Mutants of a minibinder against a Nostocales DUF5615 protein

The target is a DUF5615 domain-containing protein from Nostocales: MSERIRFHLDENVDPAIALGLRRYGIDVTTTNDVKLRTKSDEVQLAFIQETQRVLFTQDTDFLIIASSRLDHPGITYCRKGTRSIGEIIQTLVLIYEVMTPEEMVGHVEFL

The starting design is a 75-residue minibinder: MSKEEYFEKLVELGKNMDVNSPKDVEKFKELLREALKEVKSLSPRNIDNAVDFFIEDMSPKDPRAEEVLKSVLGV

Here is the predicted structure of the unmutated complex.
């Protein structure tokens, strides 16, 4: 298991973040990319579990729901308005560089 | 102190605190900050943001706080 972190970005996350991460060579999906035009958080959580992607979200309610799942693939959270898009990208890149997918399982990292 | 011990103390402290008491709030924040420094290698800013979440966004008394705290501490 030498794979690198792959991210999934929550529905309302600025698309520039996905673009920045992809330019760094990171595998990123967004809710729009995978056609999860869903109102159901459960469907999104099933997707990240099935694909073993680390979630990035800025939604407090989604963070709470996602963190309650046993062995979730990992969550990164940033409160809206506390970091620029560039800062978010830099911090997610740092997490990608220093952590493995296994280390993220069941963990929440605050930005 | 172990991450499991921090977790248990934080849960107990959150349940019993008076959210309107500055002393109680500071006691919770100090213990959480200490725990995060021990179990995380994040910047001080990231630690402060996590502490603020549990005070401003969620409340230590929220029944859902325990599960988020588990994930944050890696318990």
């Amino acid at each position: 298991m030498s794979e690198r972190i792959r991210f999934h970005l929550d529905e309302n996350v600025d698309p520039a973040i996905a673009l920045g991460l992809r330019r760094y060579g990171i595998d990123v999906t967004t809710t729009n990319d995978v056609k999860l035009r869903t109102k159901s958080d459960e469907v999104q959580l099933a997707f990240i579990q099935e694909t073993q992607r680390v979630l990035f979200t800025q939604d407090t309610d989604f963070l709470i729901i996602a963190s309650s799942r046993l062995d979730h693939p990992g969550i990164t959270y940033c409160r809206k308005g506390t970091r620029s898009i560039g800062e978010i990208i830099q911090t997610l890149v740092l997490i990608y560089e220093v952590m493995t997918p296994e280390e993220m399982v069941g963990h929440v990292e605050f930005l | 102190m172990s991450k499991e011990e921090y977790f248990e103390k934080l849960v107990e402290l959150g349940k019993n605190m008076d959210v309107n008491s500055p002393k109680d709030v500071e006691k919770f924040k100090e213990l959480l900050r200490e725990a995060l420094k021990e179990v995380k290698s994040l910047s001080p800013r990231n630690i402060d943001n996590a502490v603020d979440f549990f005070i401003e966004d969620m409340s230590p008394k929220d029944p859902r706080a325990e599960e988020v705290l588990k994930s944050v501490l890696g318990v």

The site on the target combines a helical face (T60, L63, I64, S67, S68), strand residues (Y77 and H107 to F110), and loops carrying H72, R79, R83 and L111. The binder meets it mainly with its third and fourth helices. All structures and binding effects described here are predicted by computation, not measured. Target residues are always identified as such, and all others belong to the binder.

The model suggests that N46Q leaves affinity about where it is in the starting design. N46, in helix 3, hydrogen bonds to target R83 and lies against target F110 and L111. The longer glutamine bonds to the backbone of target F110 instead and stays against target L111, while N49 and D52 reach target T82 and R79 respectively. The trade appears even, and the starting design is kept.

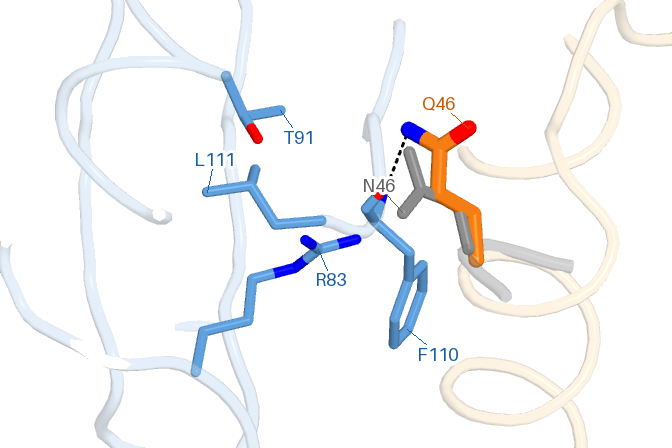
N46Q near target R83, T91, F110 and L111, with the old side chain gray, the new one orange and target residues blue. Dashes in these pictures mark polar contacts in a single prediction; the description keeps to bonds found in a majority of the models.

For this binder, F53L with S71V is predicted to hinder binding severely. F53, in helix 3, sits among target T60, L63, Y77 and F110. S71, in helix 4, hydrogen bonds to target H72 and the backbones of target S67 and V108. The mutant cannot be placed reliably on the target, and the loss of either the ring or the hydroxyl could be responsible.

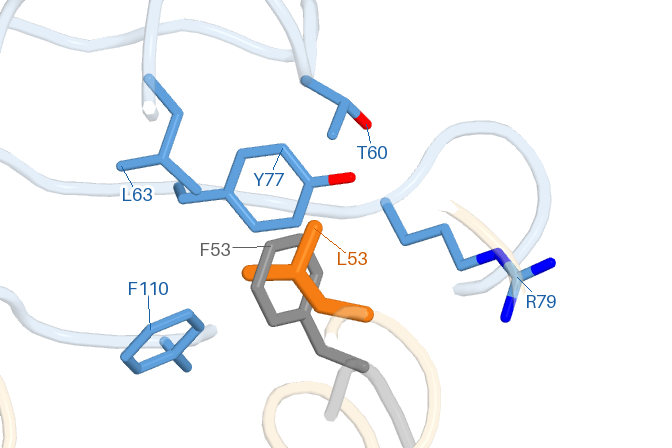
F53L with target T60, L63, Y77, R79 and F110.

Our calculations indicate that N46L with E56I disfavors complex formation. Both hydrophobic replacements remove a polar link from helix 3 to an arginine: the N46 hydrogen bond to target R83 and the E56 salt bridge to target R79. No dependable complex emerges, and the two effects cannot be separated.

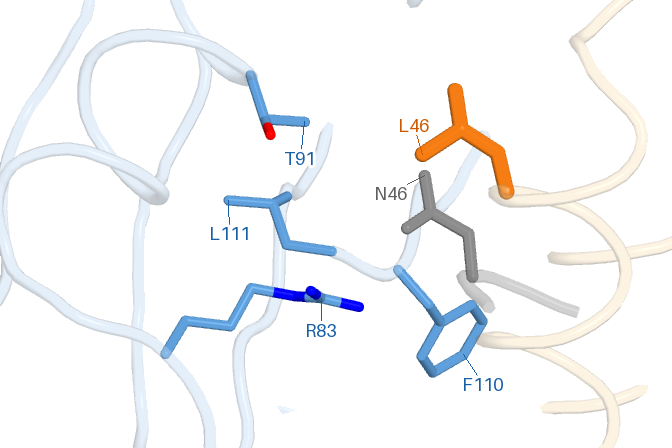
N46L with target R83, T91, F110 and L111.

Swapped into the best design so far, still the starting one, S71L sharply impairs predicted binding. Serine lies close against target S67 and V108 while bonding to target H72. Leucine has no hydroxyl and is probably too bulky for that space, although the mutant's position is too uncertain to show a clash.

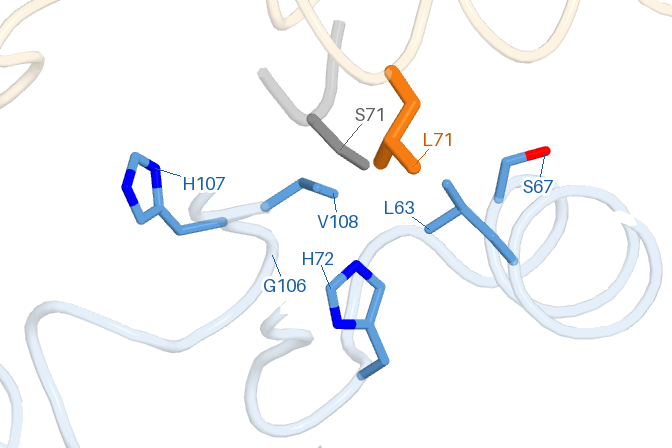
S71L with target L63, S67, H72, G106, H107 and V108.

For L42D, the computed verdict is strongly destabilizing for binding. L42, in the loop before helix 3, only grazes target E109. Aspartate would bring a negative charge near that glutamate, so repulsion is plausible, but there is no trustworthy structure of the mutant complex to confirm it.

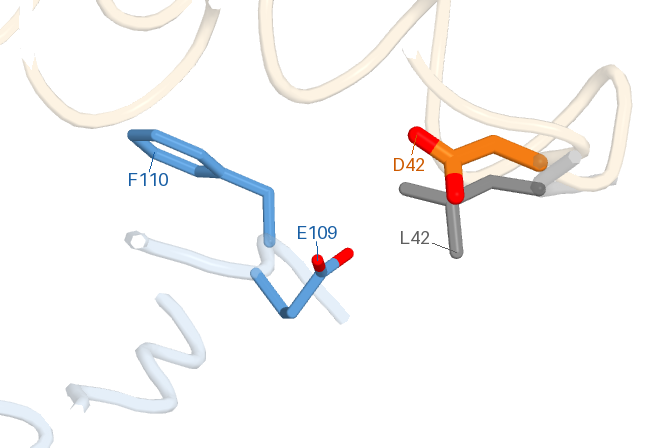
L42D laid onto the earlier design's pose, with target E109 and F110.

A50F yields a binder expected to grip the target far less firmly. The methyl group of A50, in helix 3, rests directly on target F110. The mutant finds no convincing bound arrangement, perhaps because an extra ring here holds the helix away from the target.

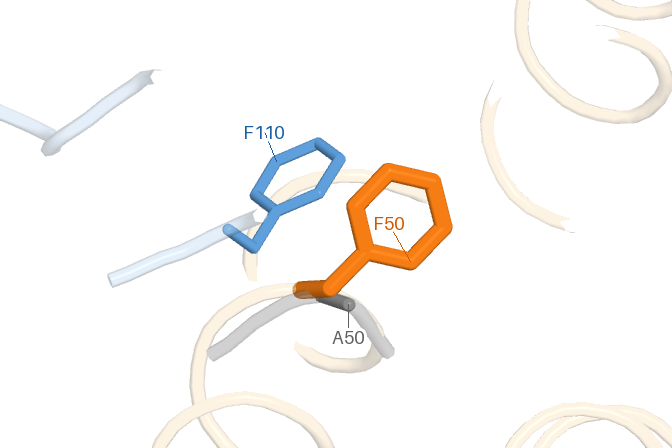
A50F laid onto the earlier design's pose, with target F110.

The model suggests that E56K with D57M leaves affinity much lower than before. Both original helix 3 residues form salt bridges with target R79. The mutations remove both acids and put a positive charge near the arginine, which may be why no well-defined complex results. Neither can be blamed individually.

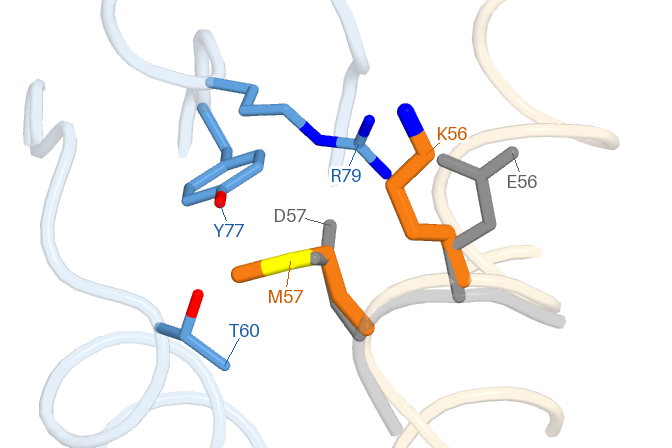
E56K and D57M laid onto the earlier design's pose, with target T60, Y77 and R79.

For this binder, S41G with E67I greatly helps predicted binding. In helix 4, E67 rests on target S68, whereas I67 covers both target S68 and I64, a natural partner for a nonpolar side chain. Loop residue 41 goes from no lasting contact to brushing target H107. The binder also shifts, so that N46 hydrogen bonds to target E109 and the backbone of target V108, and N49 to the backbone of target F110. Better packing, a more flexible loop or both could be at work. This mutant becomes the best design so far.

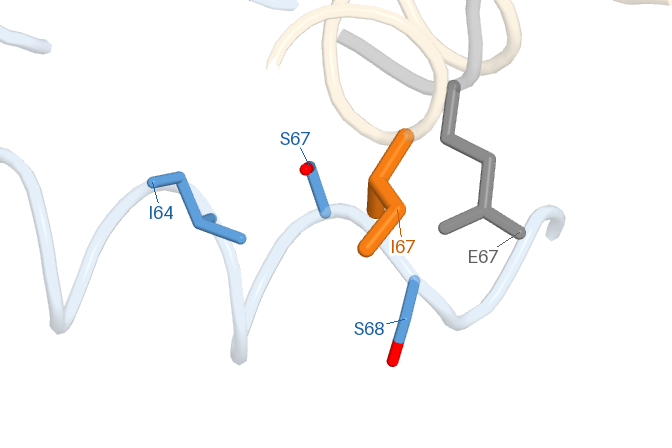
E67I with target I64, S67 and S68.

Our calculations indicate that E56T favors complex formation. Threonine gives up the salt bridge to target R79 and leans against that arginine instead, while D52, one helical turn away, takes up a salt bridge with it. The arginine may be better accommodated this way. E56T is carried forward.

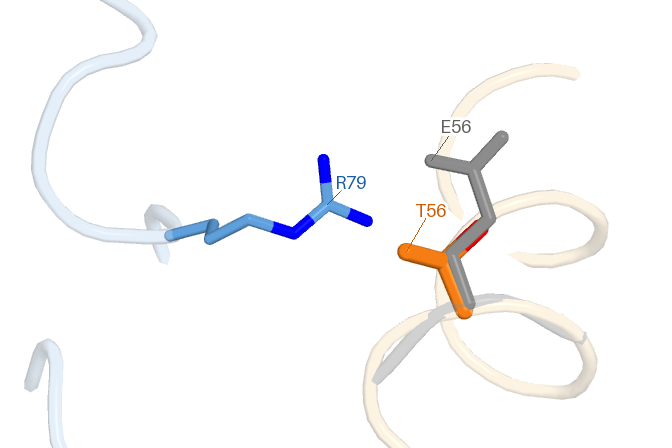
E56T with target R79.

Swapped into the best design so far, N46Q and S71A together heavily impair modelled binding. Q46 keeps the hydrogen bond to target E109 but loses those to the backbones of target V108 and F110. A71 cannot bond to target H72 and only skims target S67 and G106, and V72 leaves target V108. N46Q is neutral in the starting design, but the binder has since shifted, so either mutation may be costly here.

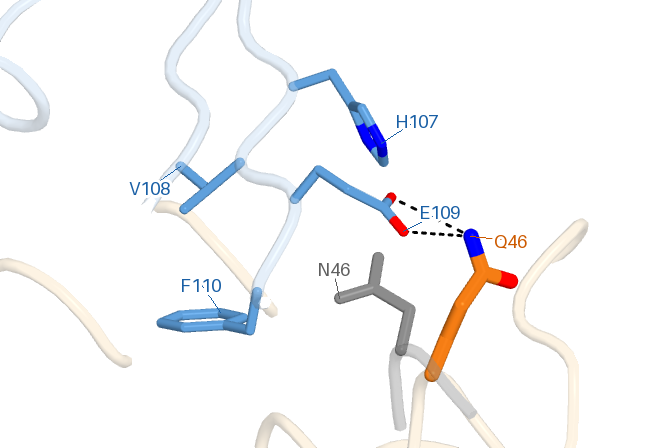
N46Q with target H107, V108, E109 and F110.

M58W is judged strongly destabilizing for binding in the prediction. Like methionine, tryptophan in this loop after helix 3 contacts target T60 and I64. The losses are nearby: D52 and T56 disengage from target R79, and D57 loses a hydrogen bond to target Y77. The large ring seems to fit only by disturbing its neighbors.

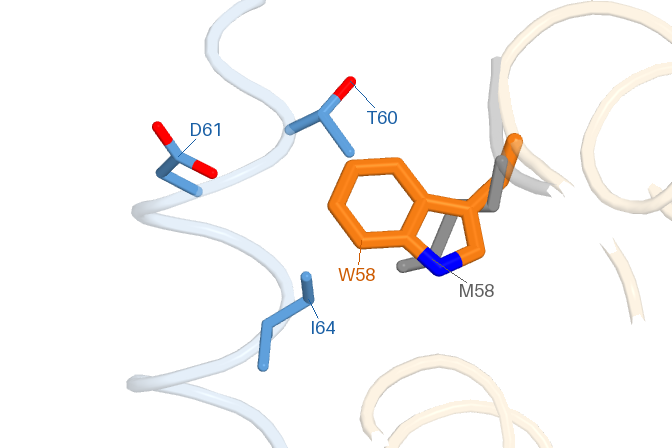
M58W with target T60, D61 and I64.

D52L yields a binder predicted to hold the target much less firmly. Leucine cannot keep the salt bridge and hardly reaches target R79. K40 gains a salt bridge to target E109 and R45 engages target T82 and R83, but N46 loses its bonds to target V108 and E109. The new contacts apparently fail to compensate.

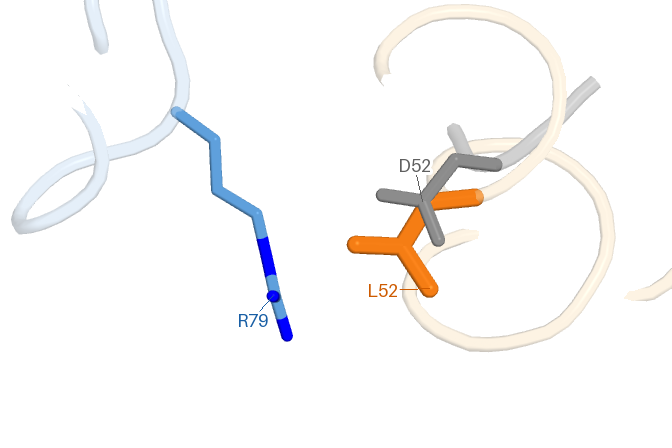
D52L with target R79.

The model suggests that K3R with V75T leaves affinity higher than before. Position 3, in helix 1, has no persistent target contact with either side chain, and the C-terminal residue 75 only brushes target L70 before and after. The contacts do not explain the gain. Both mutations are carried forward.

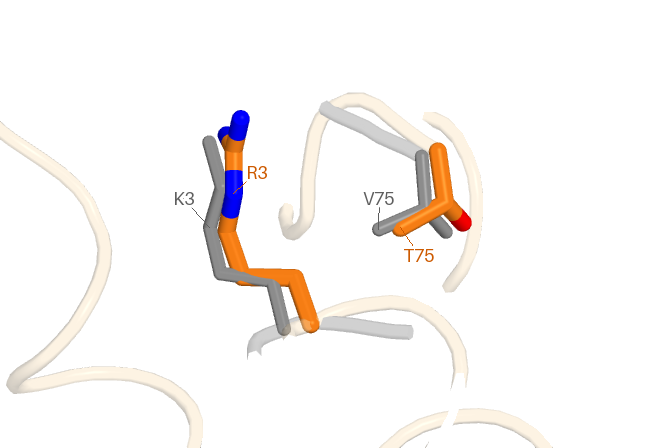
K3R and V75T, with no target residue close enough to be drawn.

For this binder, N49K with T56E is computed to hinder binding greatly. In helix 3, K49 still lies against target F110 and L111, but it loses the hydrogen bond to the backbone of target F110 and brings a positive charge near target R83. E56 regains its salt bridge to target R79 as D52 loses its own. Both changes could contribute.

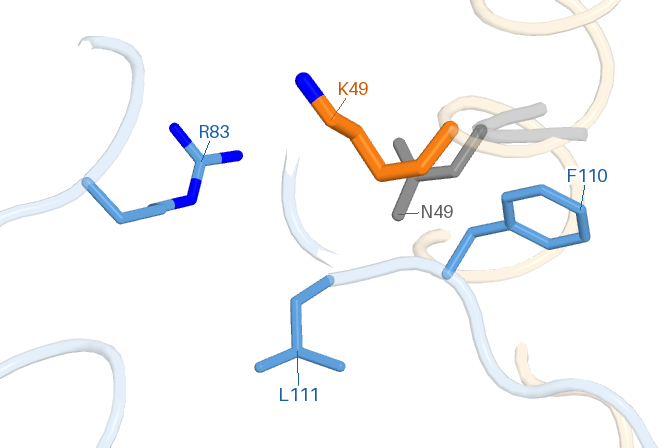
N49K with target R83, F110 and L111.

Our calculations indicate that D57S with S71N strongly disfavors complex formation. S57 loses aspartate's hydrogen bond to target Y77 and its salt bridge to target R79. N71 keeps serine's hydrogen bonds and adds backbone-mediated ones to target H107 and V108. T56, I67 and V68 also gain contacts, but N46 releases target V108 and E109. The losses at positions 57 and 46 may outweigh these additions, though neither mutation is isolated.

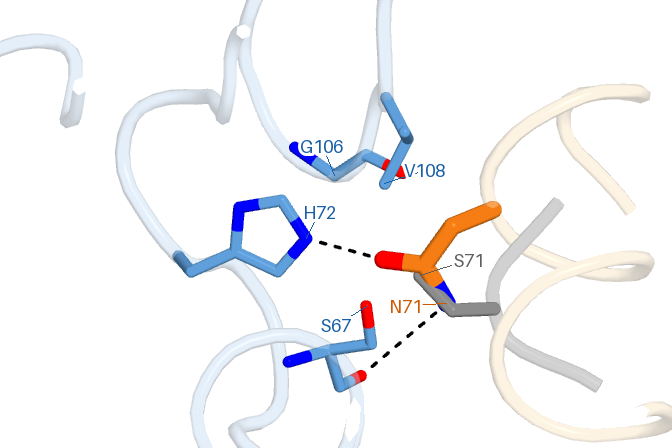
S71N with target S67, H72, G106 and V108.

Swapped into the best design so far, the reversion T75V impairs predicted binding. Either residue makes only glancing contact with target L70, so the structural reason is unclear. Because R3 stays in place, however, this mutant isolates a benefit from threonine at position 75, and T75 is kept.

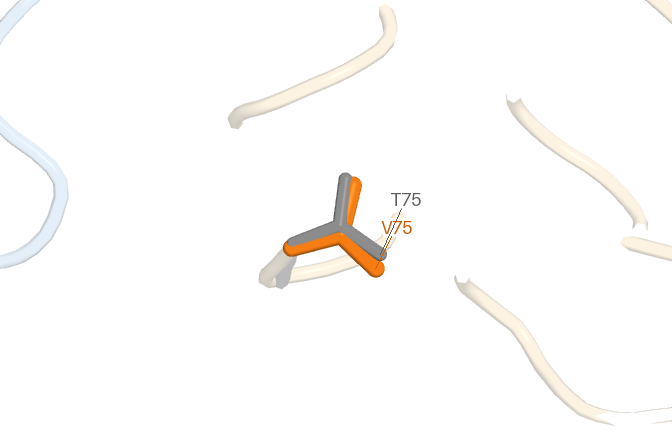
T75V, with no target residue close enough to be drawn.

For N49K alone, the computed verdict is strongly destabilizing for binding. Lysine again gives up the bond to the backbone of target F110 and approaches the like charge of target R83. N46 loses its bond to target V108, although L42 gains contact with target H107. N49K therefore needs no help from T56E to do harm, probably through both repulsion and lost hydrogen bonding.

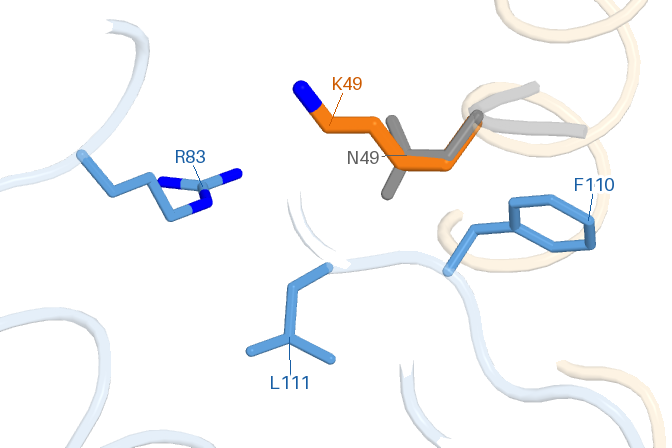
N49K with target R83, F110 and L111.

F53Y yields a binder expected to grip the target far less firmly. Tyrosine stays against target L63, Y77 and F110, but both it and M58 lose target T60, and T56 switches from packing against target R79 to hydrogen bonding with it. The largely nonpolar pocket seems to have no good place for the added hydroxyl.

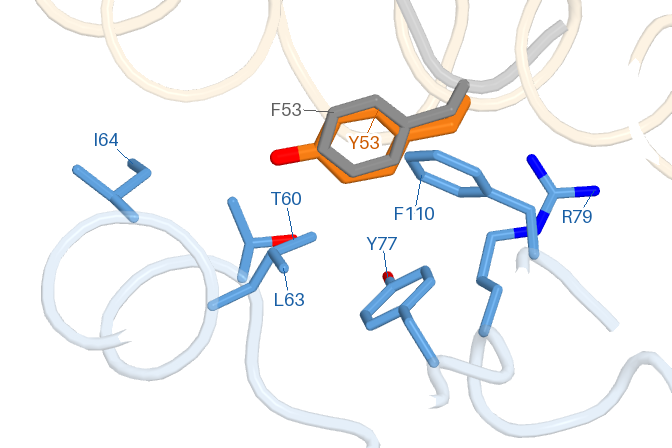
F53Y with target T60, L63, I64, Y77, R79 and F110.

The model suggests that L42F raises affinity. In the best design so far, this loop leucine only grazes target H107 and V108. Phenylalanine settles against target H107, plausibly because its broad ring offers the histidine more surface. The mutation is kept.

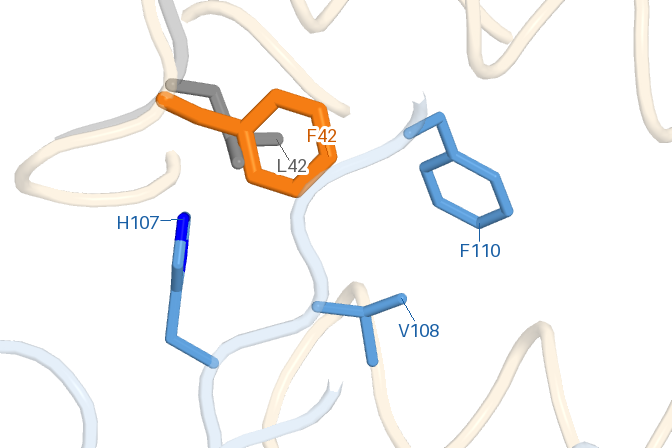
L42F with target H107, V108 and F110.

The best design overall carries K3R, S41G, L42F, E56T, E67I and V75T. It is predicted to bind far better than the starting design, and its interface is modelled with confidence.

Its sequence is: MSREEYFEKLVELGKNMDVNSPKDVEKFKELLREALKEVKGFSPRNIDNAVDFFITDMSPKDPRAEIVLKSVLGT

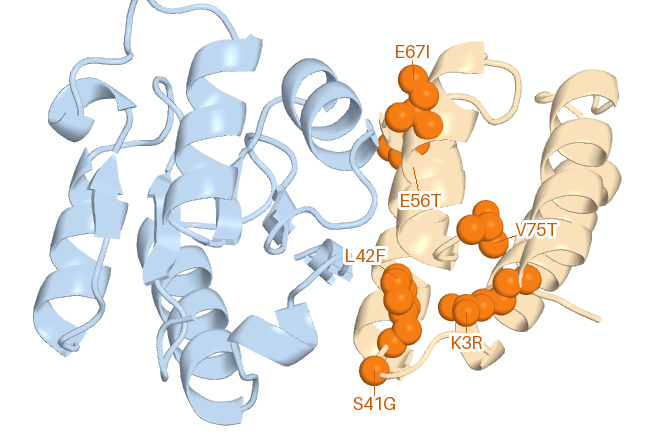
The whole final complex, with the target pale blue, the binder pale orange and side chains that differ from the start as orange spheres.

Against this target, the predictions favor a closely fitted nonpolar center. Phenylalanine at 53 fills the pocket among target T60, L63, Y77 and F110, a small alanine at 50 rests on target F110, and a flexible methionine at 58 meets target I64. Enlarging these, by F53Y, A50F or M58W, is strongly disfavored. I67, V68 and V72 extend the nonpolar surface over target L63, I64, V108 and F110, although I67 is tested only together with G41, and the two valines are never varied.

Around that center, the predictions favor short polar side chains: asparagines at 46 and 49 to bond with the backbone of target V108 and F110, aspartates at 52 and 57 with threonine at 56 to hold target R79, and serine at 71 to reach target H72. Support for N46 and D57 comes from contacts and double mutants only. At the edges, phenylalanine at 42 is preferred against target H107, as is threonine at 75 for no evident reason. The changes to avoid are a positive charge at 49 near target R83, an acid at 42 near target E109, loss of the acid at 52, and a bulky hydrophobic residue at 71.